# Recognition of a Tistrella oxidase-family protein by a minibinder

The target is a pyridoxamine 5'-phosphate oxidase N-terminal domain-containing protein from Tistrella.

Target sequence: MVTIPAAEAAVLEALPFFMLGTVDATGAADCSHRGRMPRGEAGLRAEEGTHDPLVKVTGPRRLVFPDYKGNAMFNSLGNLIQRPAVSLLFLDFARGLRLRVDGDAVIHDDPARWPDAWHGWWPAALRCVEVAVTGYDAGSAGTVPRLRLDEAAVTPLR

Starting binder, 64 residues: MKEVTLKYKIENDADPEEIDAAEDVIKAYFKDYYKSYKKYKDVNVTIRLDGNTLDVEIELEEKD

Predicted complex (target, then binder):
Amino acid sequence: MVTIPAAEAAVLEALPFFMLGTVDATGAADCSHRGRMPRGEAGLRAEEGTHDPLVKVTGPRRLVFPDYKGNAMFNSLGNLIQRPAVSLLFLDFARGLRLRVDGDAVIHDDPARWPDAWHGWWPAALRCVEVAVTGYDAGSAGTVPRLRLDEAAVTPLR
Amino acid sequence: MKEVTLKYKIENDADPEEIDAAEDVIKAYFKDYYKSYKKYKDVNVTIRLDGNTLDVEIELEEKD
Repeated sequence: MVTIPAAEAAVLEALPFFMLGTVDATGAADCSHRGRMPRGEAGLRAEEGTHDPLVKVTGPRRLVFPDYKGNAMFNSLGNLIQRPAVSLLFLDFARGLRLRVDGDAVIHDDPARWPDAWHGWWPAALRCVEVAVTGYDAGSAGTVPRLRLDEAAVTPLR
Repeated sequence: MKEVTLKYKIENDADPEEIDAAEDVIKAYFKDYYKSYKKYKDVNVTIRLDGNTLDVEIELEEKD
């Protein structure tokens, strides 16, 4: 598929992380993972804190994600400037699915020029990466474990 | 020191290699999740497969 279905947009935006794939100057693949930025204090479990969105799907062929201070983005940003091709891999353990977004990236490094919505979503971001989506694939089940949290088995620290 | 324990039930027939890969990803996620908060200086995550259950233990050391 070339577009992100509306139902999948909400899933991608709520997942805890994705793996970002880029290509360096030699043509070799580079991979880094991207998590959500916390707001406030962490809860006892990963799901309990307040976090900024992982990504935002701003249209059927548009996706935006932030870059923060301290991310290992040096290599990824340099790669994207030279070669805009990008892949985002999401693991949806609730459905046991591997979700892949392919596209071409543009780096937005001047916050004064961002849409207001991006500032609301990512107040701490230094940059945003906007992806012109060229492909979306919700891969086969069975290649990712389908995981269900046993709520009764969660124990607080002591 | 704080500790969080979670259990995830595996509900499909994922093969052992995919389960091992998922464990690595989950471990990295929890380490990054808790280290992103300024109040923690050290995060240790262990995961064990016990039957069809992933037992996740997260040890958190707070900053002084």

The site has two adjoining parts. The binder's first strand runs along the target's C-terminal segment, from R146 to L157. Its helix lies across target F17, L91 and F93 and continues toward target H33 and P38.

All structures and outcomes here are computed predictions, not laboratory measurements. Each variant is made from, and compared with, the best design so far, called the reference.

## The paired strand and the helix

In the presence of E3R/Y29H, predicted binding appears enhanced. Binder R3 stays against target L157 and adds backbone hydrogen bonding to target T155, which may secure the end of the strand. The smaller binder H29 keeps target P16 and F17 but gives up A46. Neither change is tested alone, and both enter the reference.

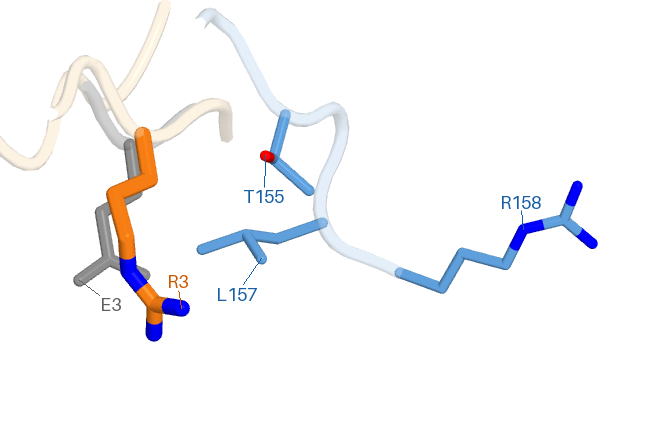
E3R beside target T155, L157 and R158, with the old side chain gray, the new one orange and target residues blue. Only one of the repeated predictions is pictured each time, with dashes for its possible hydrogen bonds; the description keeps to bonds found in a majority of the models.

As a variant of the reference, K7R/K9I is predicted to be a much weaker binder. Isoleucine at binder position 9 removes a positive charge near target R148, seemingly a benefit. However, binder R7 loses its backbone bond to target E151, and binder M1 and R3 lose theirs to target L157 and T155. Fraying of the strand may explain the loss, and the pair is dropped.

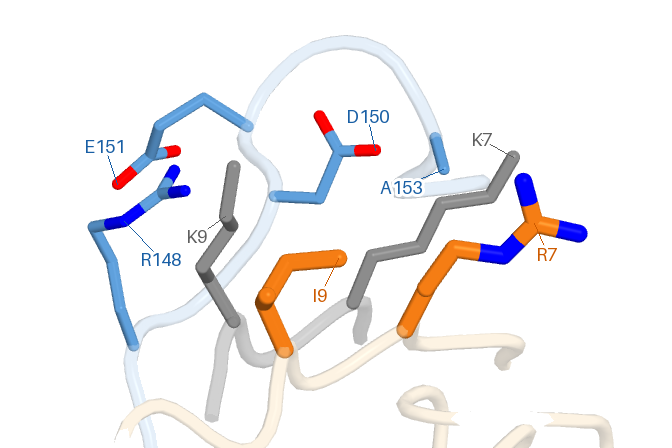
K7R/K9I with target R148, D150, E151 and A153.

E11D/V25W may render the binder far less potent, and the prediction yields no reliable complex. In the reference, binder E11 forms salt bridges with target R146 and R148, while binder V25 fits against target F17 and L91. Aspartate has less reach and tryptophan needs much more room, so either could be responsible.

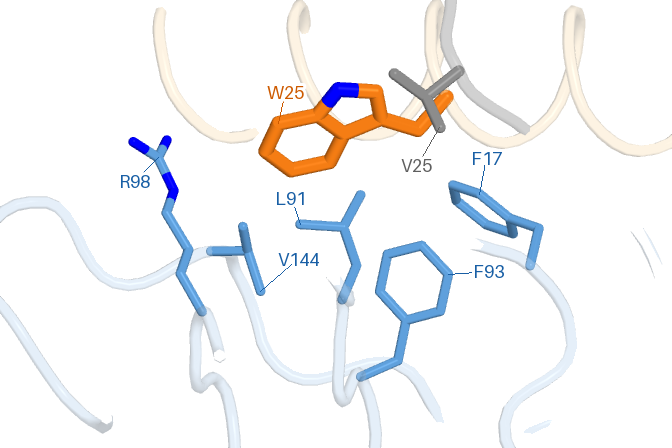
V25W among target F17, L91, F93, R98 and V144.

With T5F/E11D/H29D/S36F, the modelled binder greatly underperforms the reference and shifts position. Binder D11 pairs with target R146 but no longer R148, while binder F5 keeps its backbone bond to target A153. On the helix, D29 trades target P16 for a hydrogen bond to target H33, binder N-to-C neighbour D32 loses its own bond to that histidine, and F36 leaves target P38.

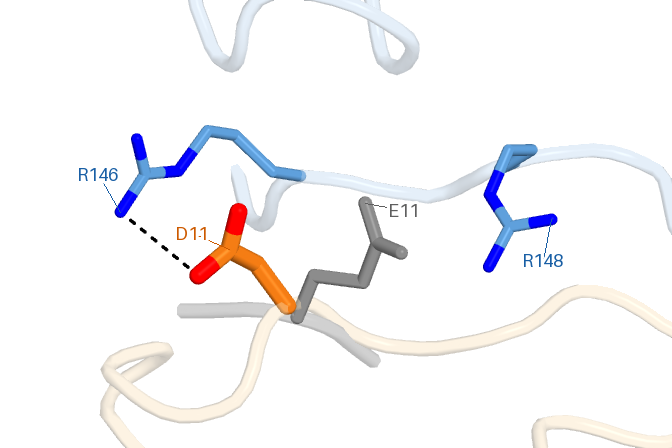
E11D beside target R146 and R148.

K7R/N12Q/I19L/S36N signals a large predicted loss of affinity, with no dependable placement on the target. Binder N12, in the loop after the strand, had donated hydrogen bonds to the backbone of target V144 and R146. A longer amide may miss that geometry, although the other changes could also contribute.

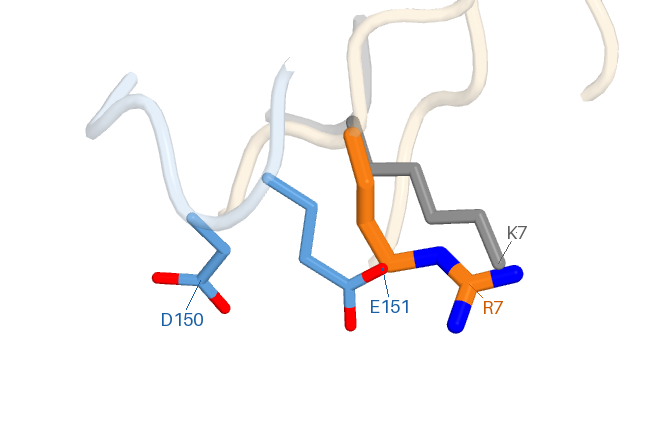
K7R near target D150 and E151, with the variant overlaid on the earlier pose.

With R3H/I10R/Y37G/Y40H, predicted binding appears sharply diminished, and again no arrangement is convincing. The changes put a charge where binder I10 met target L147 and remove the ring of binder Y37, which touched target P38 and hydrogen-bonded to H51. Both are plausible costs. Binder Y40 had no consistent contact to lose.

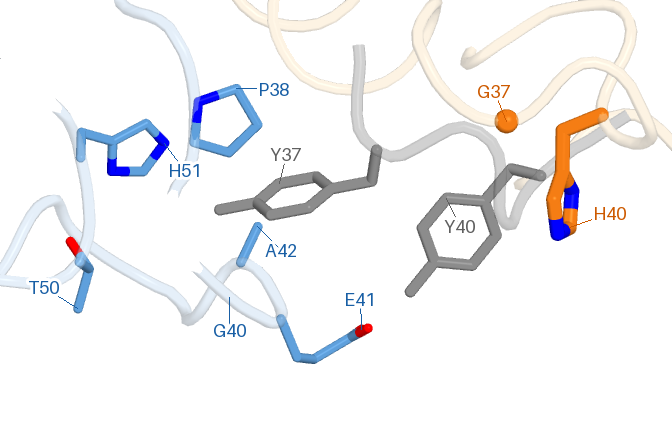
Y37G/Y40H near target P38, A42 and H51, with the variant overlaid on the earlier pose.

## The strand's side chains and the helix flank

K2L/K7R/A28I/D32N is predicted to be a stronger binder than the reference. Binder L2 rests against target P156, and binder R7 forms a salt bridge with target E151 while preserving the backbone pairing. On the helix, I28 reaches target H33, which alanine did not, and N32 retains the hydrogen bond to it. All four changes carry forward. Since K7R also occurs in weaker variants, its effect may depend on context.

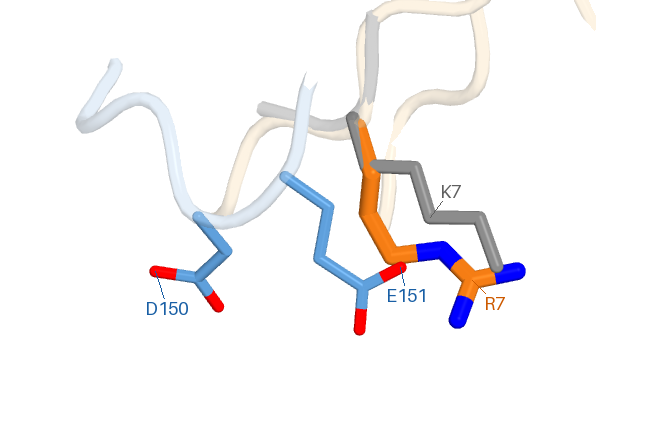
K7R beside target D150 and E151.

V4Q/A22L/V25A/L54P may leave the binder much less potent in the model. Binder A25 no longer fills the space by target F17 and L91, and P54 loses target L147; proline also suits a strand poorly. Binder L22 still meets target F93 and P145, while Q4 makes only glancing contacts. The binder moves, and its E11 loses the salt bridges to target R146 and R148.

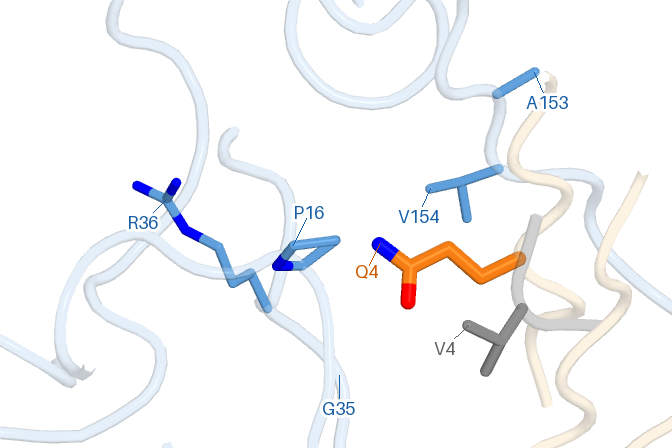
V4Q near target P16, R36 and V154, with the old binder overlaid on the new pose.

The I28A/Y34F variant falls far short of the reference in predicted binding and has no well-defined complex. Each change removes a specific feature: the bulk of binder I28 against target H33, and the hydroxyl through which binder Y34 bonds to the backbone of target L44. Alanine at 28 was tolerated in earlier references, which casts suspicion on the hydroxyl without proving its role.

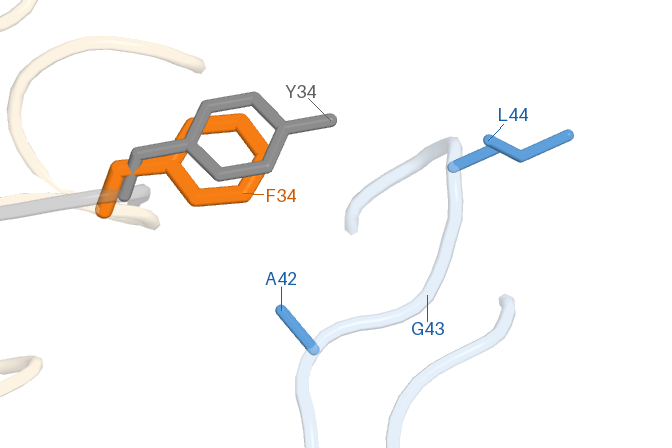
Y34F near target A42, G43 and L44, with the variant overlaid on the earlier pose.

## The nonpolar patch and the connecting loop

K9I/A21F points to a gain in predicted affinity. Binder F21 reaches target L89 and L91, a nonpolar surface that alanine left unused. Binder I9 keeps the lysine's contacts with target R148 and D150, and binder I10 settles against target L147. Added hydrophobic burial is an attractive explanation, particularly as K9I was earlier part of a weaker variant, but neither change is isolated. Both join the reference.

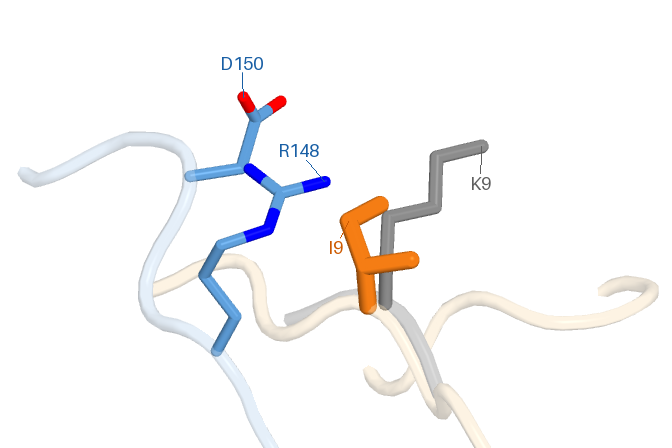
K9I beside target R148 and D150.

In the presence of T5W/E11D/N12Q/F21Q, predicted binding appears greatly diminished. Binder W5 gains contact with target E151 and A152, but binder Q21 abandons the leucine patch. In the loop, Q12 loses the hydrogen bonds to the target backbone, and D11 pairs with target R148 but not R146. Aspartate again seems too short to serve both arginines.

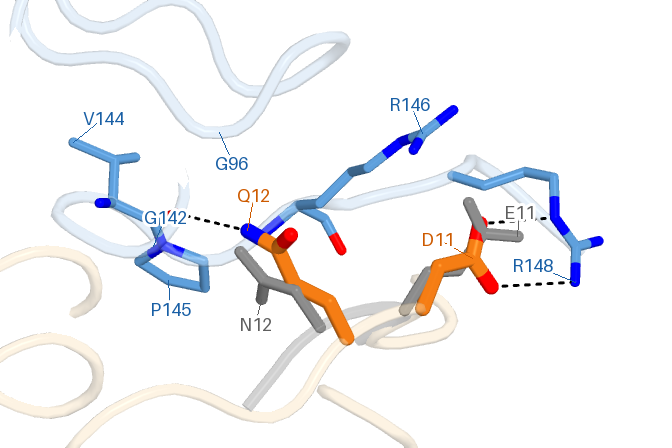
E11D/N12Q with target V144, P145, R146 and R148.

Y8R/D15E is a much weaker binder than the reference by prediction. Binder Y8 lay across target L147 and L149, whereas arginine finds no steady partner and the binder shifts. Position 15 makes no lasting target contact with either acid, so replacing a ring with a charge on a nonpolar surface is the likelier cause.

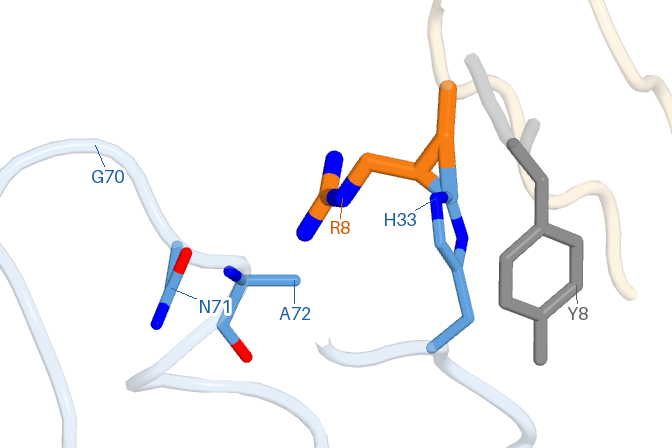
Y8R with target H33, G70, N71 and A72, the old binder overlaid on the new pose.

A14L/A22R/Y33W/E59I is expected to make the binder far less potent. Binder L14 broadens its contact around target P145, but R22 loses the fit of alanine against target F93 and P145. Binder W33 meets target P16 and R36, forfeiting the tyrosine's hydrogen bonds to the backbone of target G43 and R45. Position 59 remains peripheral.

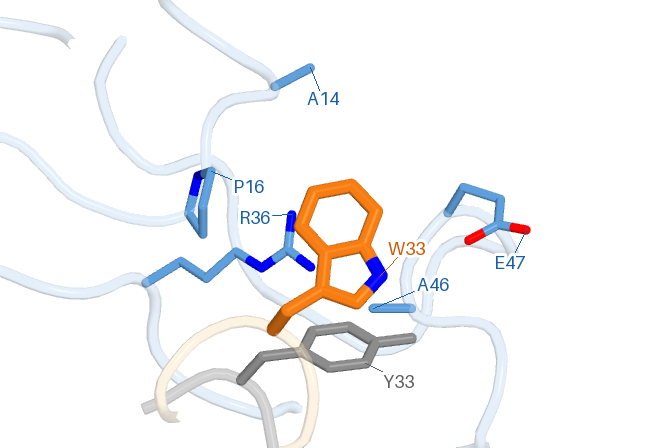
Y33W near target P16, R36 and A46, with the old binder overlaid on the new pose.

With N12D/I19K, the modelled binder performs far below the reference. Binder D12 retains a bond to the backbone of target R146 but loses V144, consistent with a carboxylate being unable to donate a hydrogen bond as an amide does. Binder K19 only grazes target P145, where isoleucine sat firmly. The pose changes, and binder M1 releases target L157.

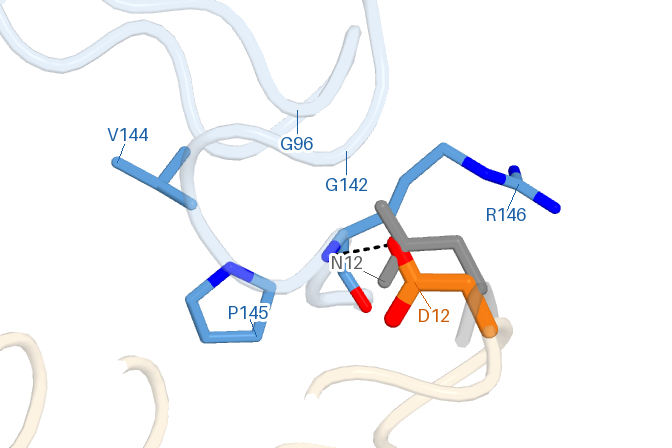
N12D beside target G142, V144, P145 and R146.

## Packing along the helix and sheet

F21W/Y37E indicates a predicted loss of affinity. Binder W21 still covers target L89 and L91 and extends to R98, so the patch appears able to accommodate a larger ring. Binder E37, however, loses the tyrosine's contacts with target P38 and A42. That may be the greater cost, though binder M1 also detaches from target L157.

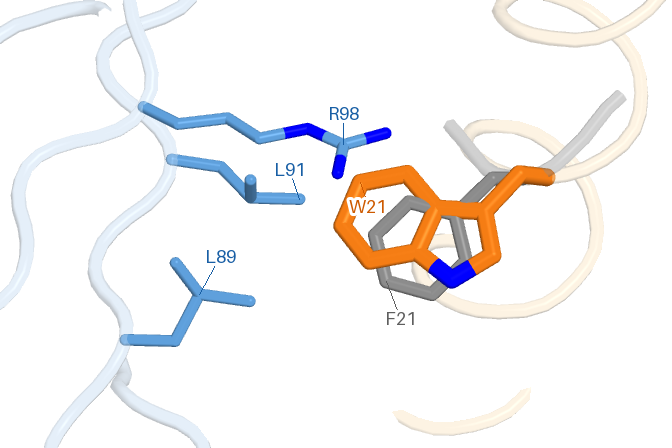
F21W against target L89, L91 and R98.

With L6V/E18I, predicted binding appears strongly reduced. Binder L6 had nestled among target R45, L149 and A152, while the shorter valine only brushes this region. Binder I18 touches target T143 just as glutamate did. Binder F30 and L54 also lose target R45 and L147, suggesting that underfilling position 6 loosens the surrounding interface.

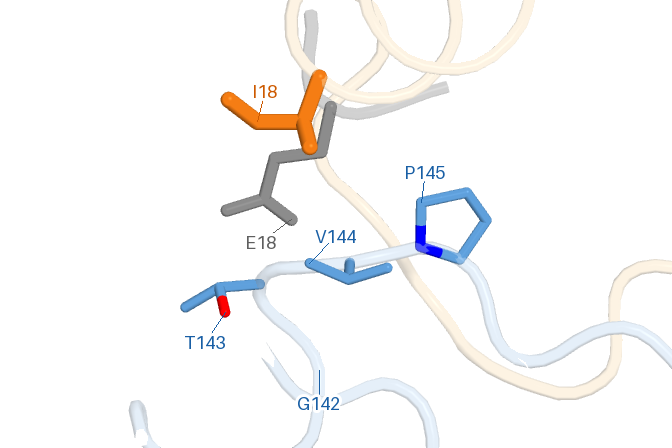
E18I near target G142, T143, V144 and P145.

As a variant of the reference, I26M/L54A is a weaker predicted binder. Binder M26 keeps target F93 and adds F17, but A54, on the third strand, cannot reach target L147. The salt bridge from binder R7 to target E151 also disappears. As with proline at 54, the loss of leucine's bulk may matter.

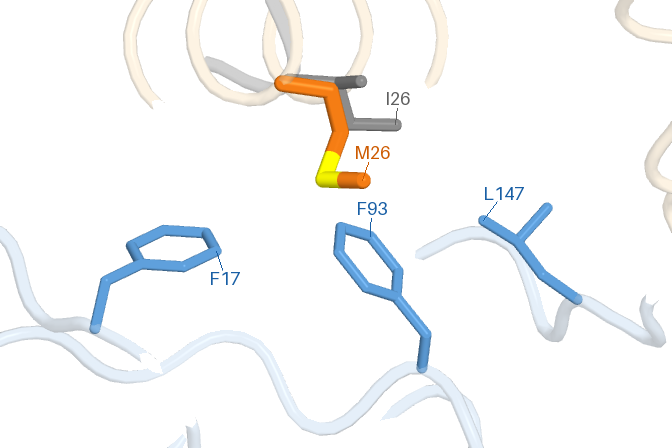
I26M among target F17, F93 and L147.

R3I/T5F/E11Q/I19R may render the binder much less potent, as modelled. Binder Q11 preserves the backbone bond to target R146 but, being neutral, forms no salt bridges. The strand's pairing also slips: binder F5 bonds to target T155 instead of A153, and binder I3 and M1 lose their backbone partners. Binder R19 remains against target P145.

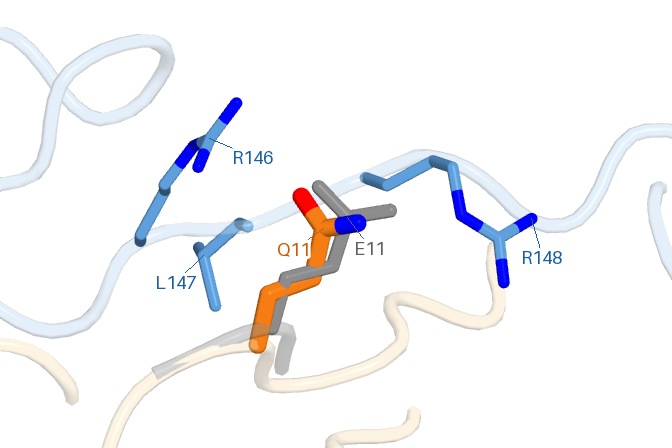
E11Q beside target R146, L147 and R148.

The I10T/A14L variant underperforms the reference in the prediction. Binder T10 still touches target L147, and L14 still touches target P145, so the contacts at these positions do not explain the result. Farther away, binder L6 and F30 lose target R45, while other contacts form.

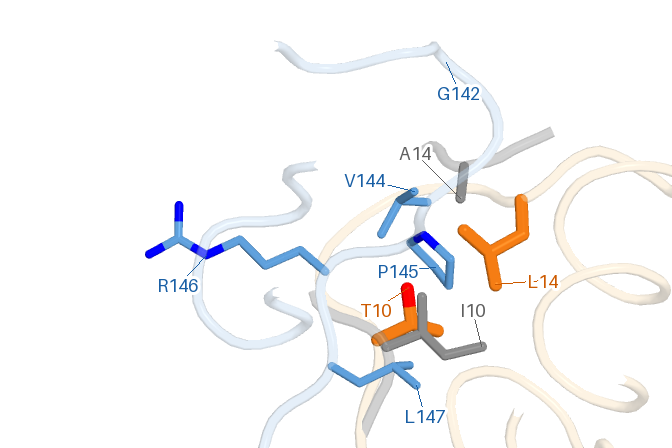
I10T/A14L with target V144, P145, R146 and L147.

## The interface as a whole

The best design is the reference established by K9I/A21F, which also carries K2L, E3R, K7R, Y29H, A28I and D32N. Its modelled interface is well defined, and it is predicted to bind far better than the starting design.

Final binder: MLRVTLRYIIENDADPEEIDFAEDVIKIHFKNYYKSYKKYKDVNVTIRLDGNTLDVEIELEEKD

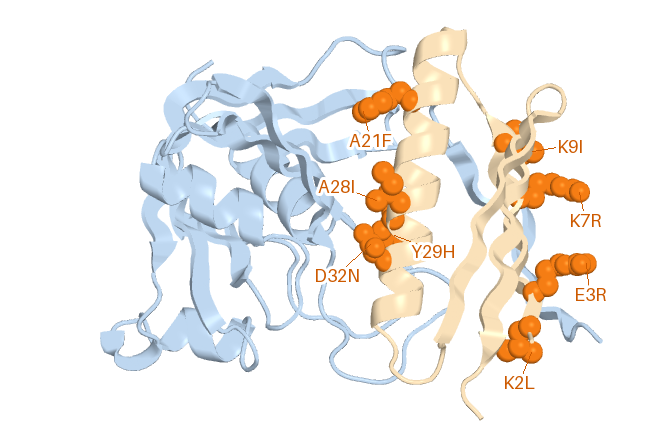
The final complex, with the target pale blue, the binder pale orange and side chains that differ from the start as orange spheres.

Because every variant combines changes, preferences at single positions remain inferences. The predictions favor a binder strand that pairs continuously with the target's backbone from R146 to L157. Along it, binder L6, Y8 and I10, supported by L54, supply nonpolar bulk around target L147 and L149. Binder R7 complements target E151. In the following loop, the favored residues are glutamate at 11, long enough to span target R146 and R148, and asparagine at 12, donating hydrogen bonds to the target backbone.

On the binder's helix, the predictions favor an aromatic ring at 21 over target L89 and L91, a small residue at 22, and aliphatic side chains at 25 and 26 against target F17, L91 and F93. Binder I28, H29 and N32 gather around target H33. Binder Y33 and Y34 offer hydroxyls to the target backbone at G43 to R45, and Y37 covers target P38.

The predictions disfavor variants that place charges on these nonpolar surfaces, shrink binder positions 6 or 54, alter the reach or chemistry of 11 and 12, or remove the tyrosine hydroxyls. A new local contact seldom appears to compensate when the strand pairing slips.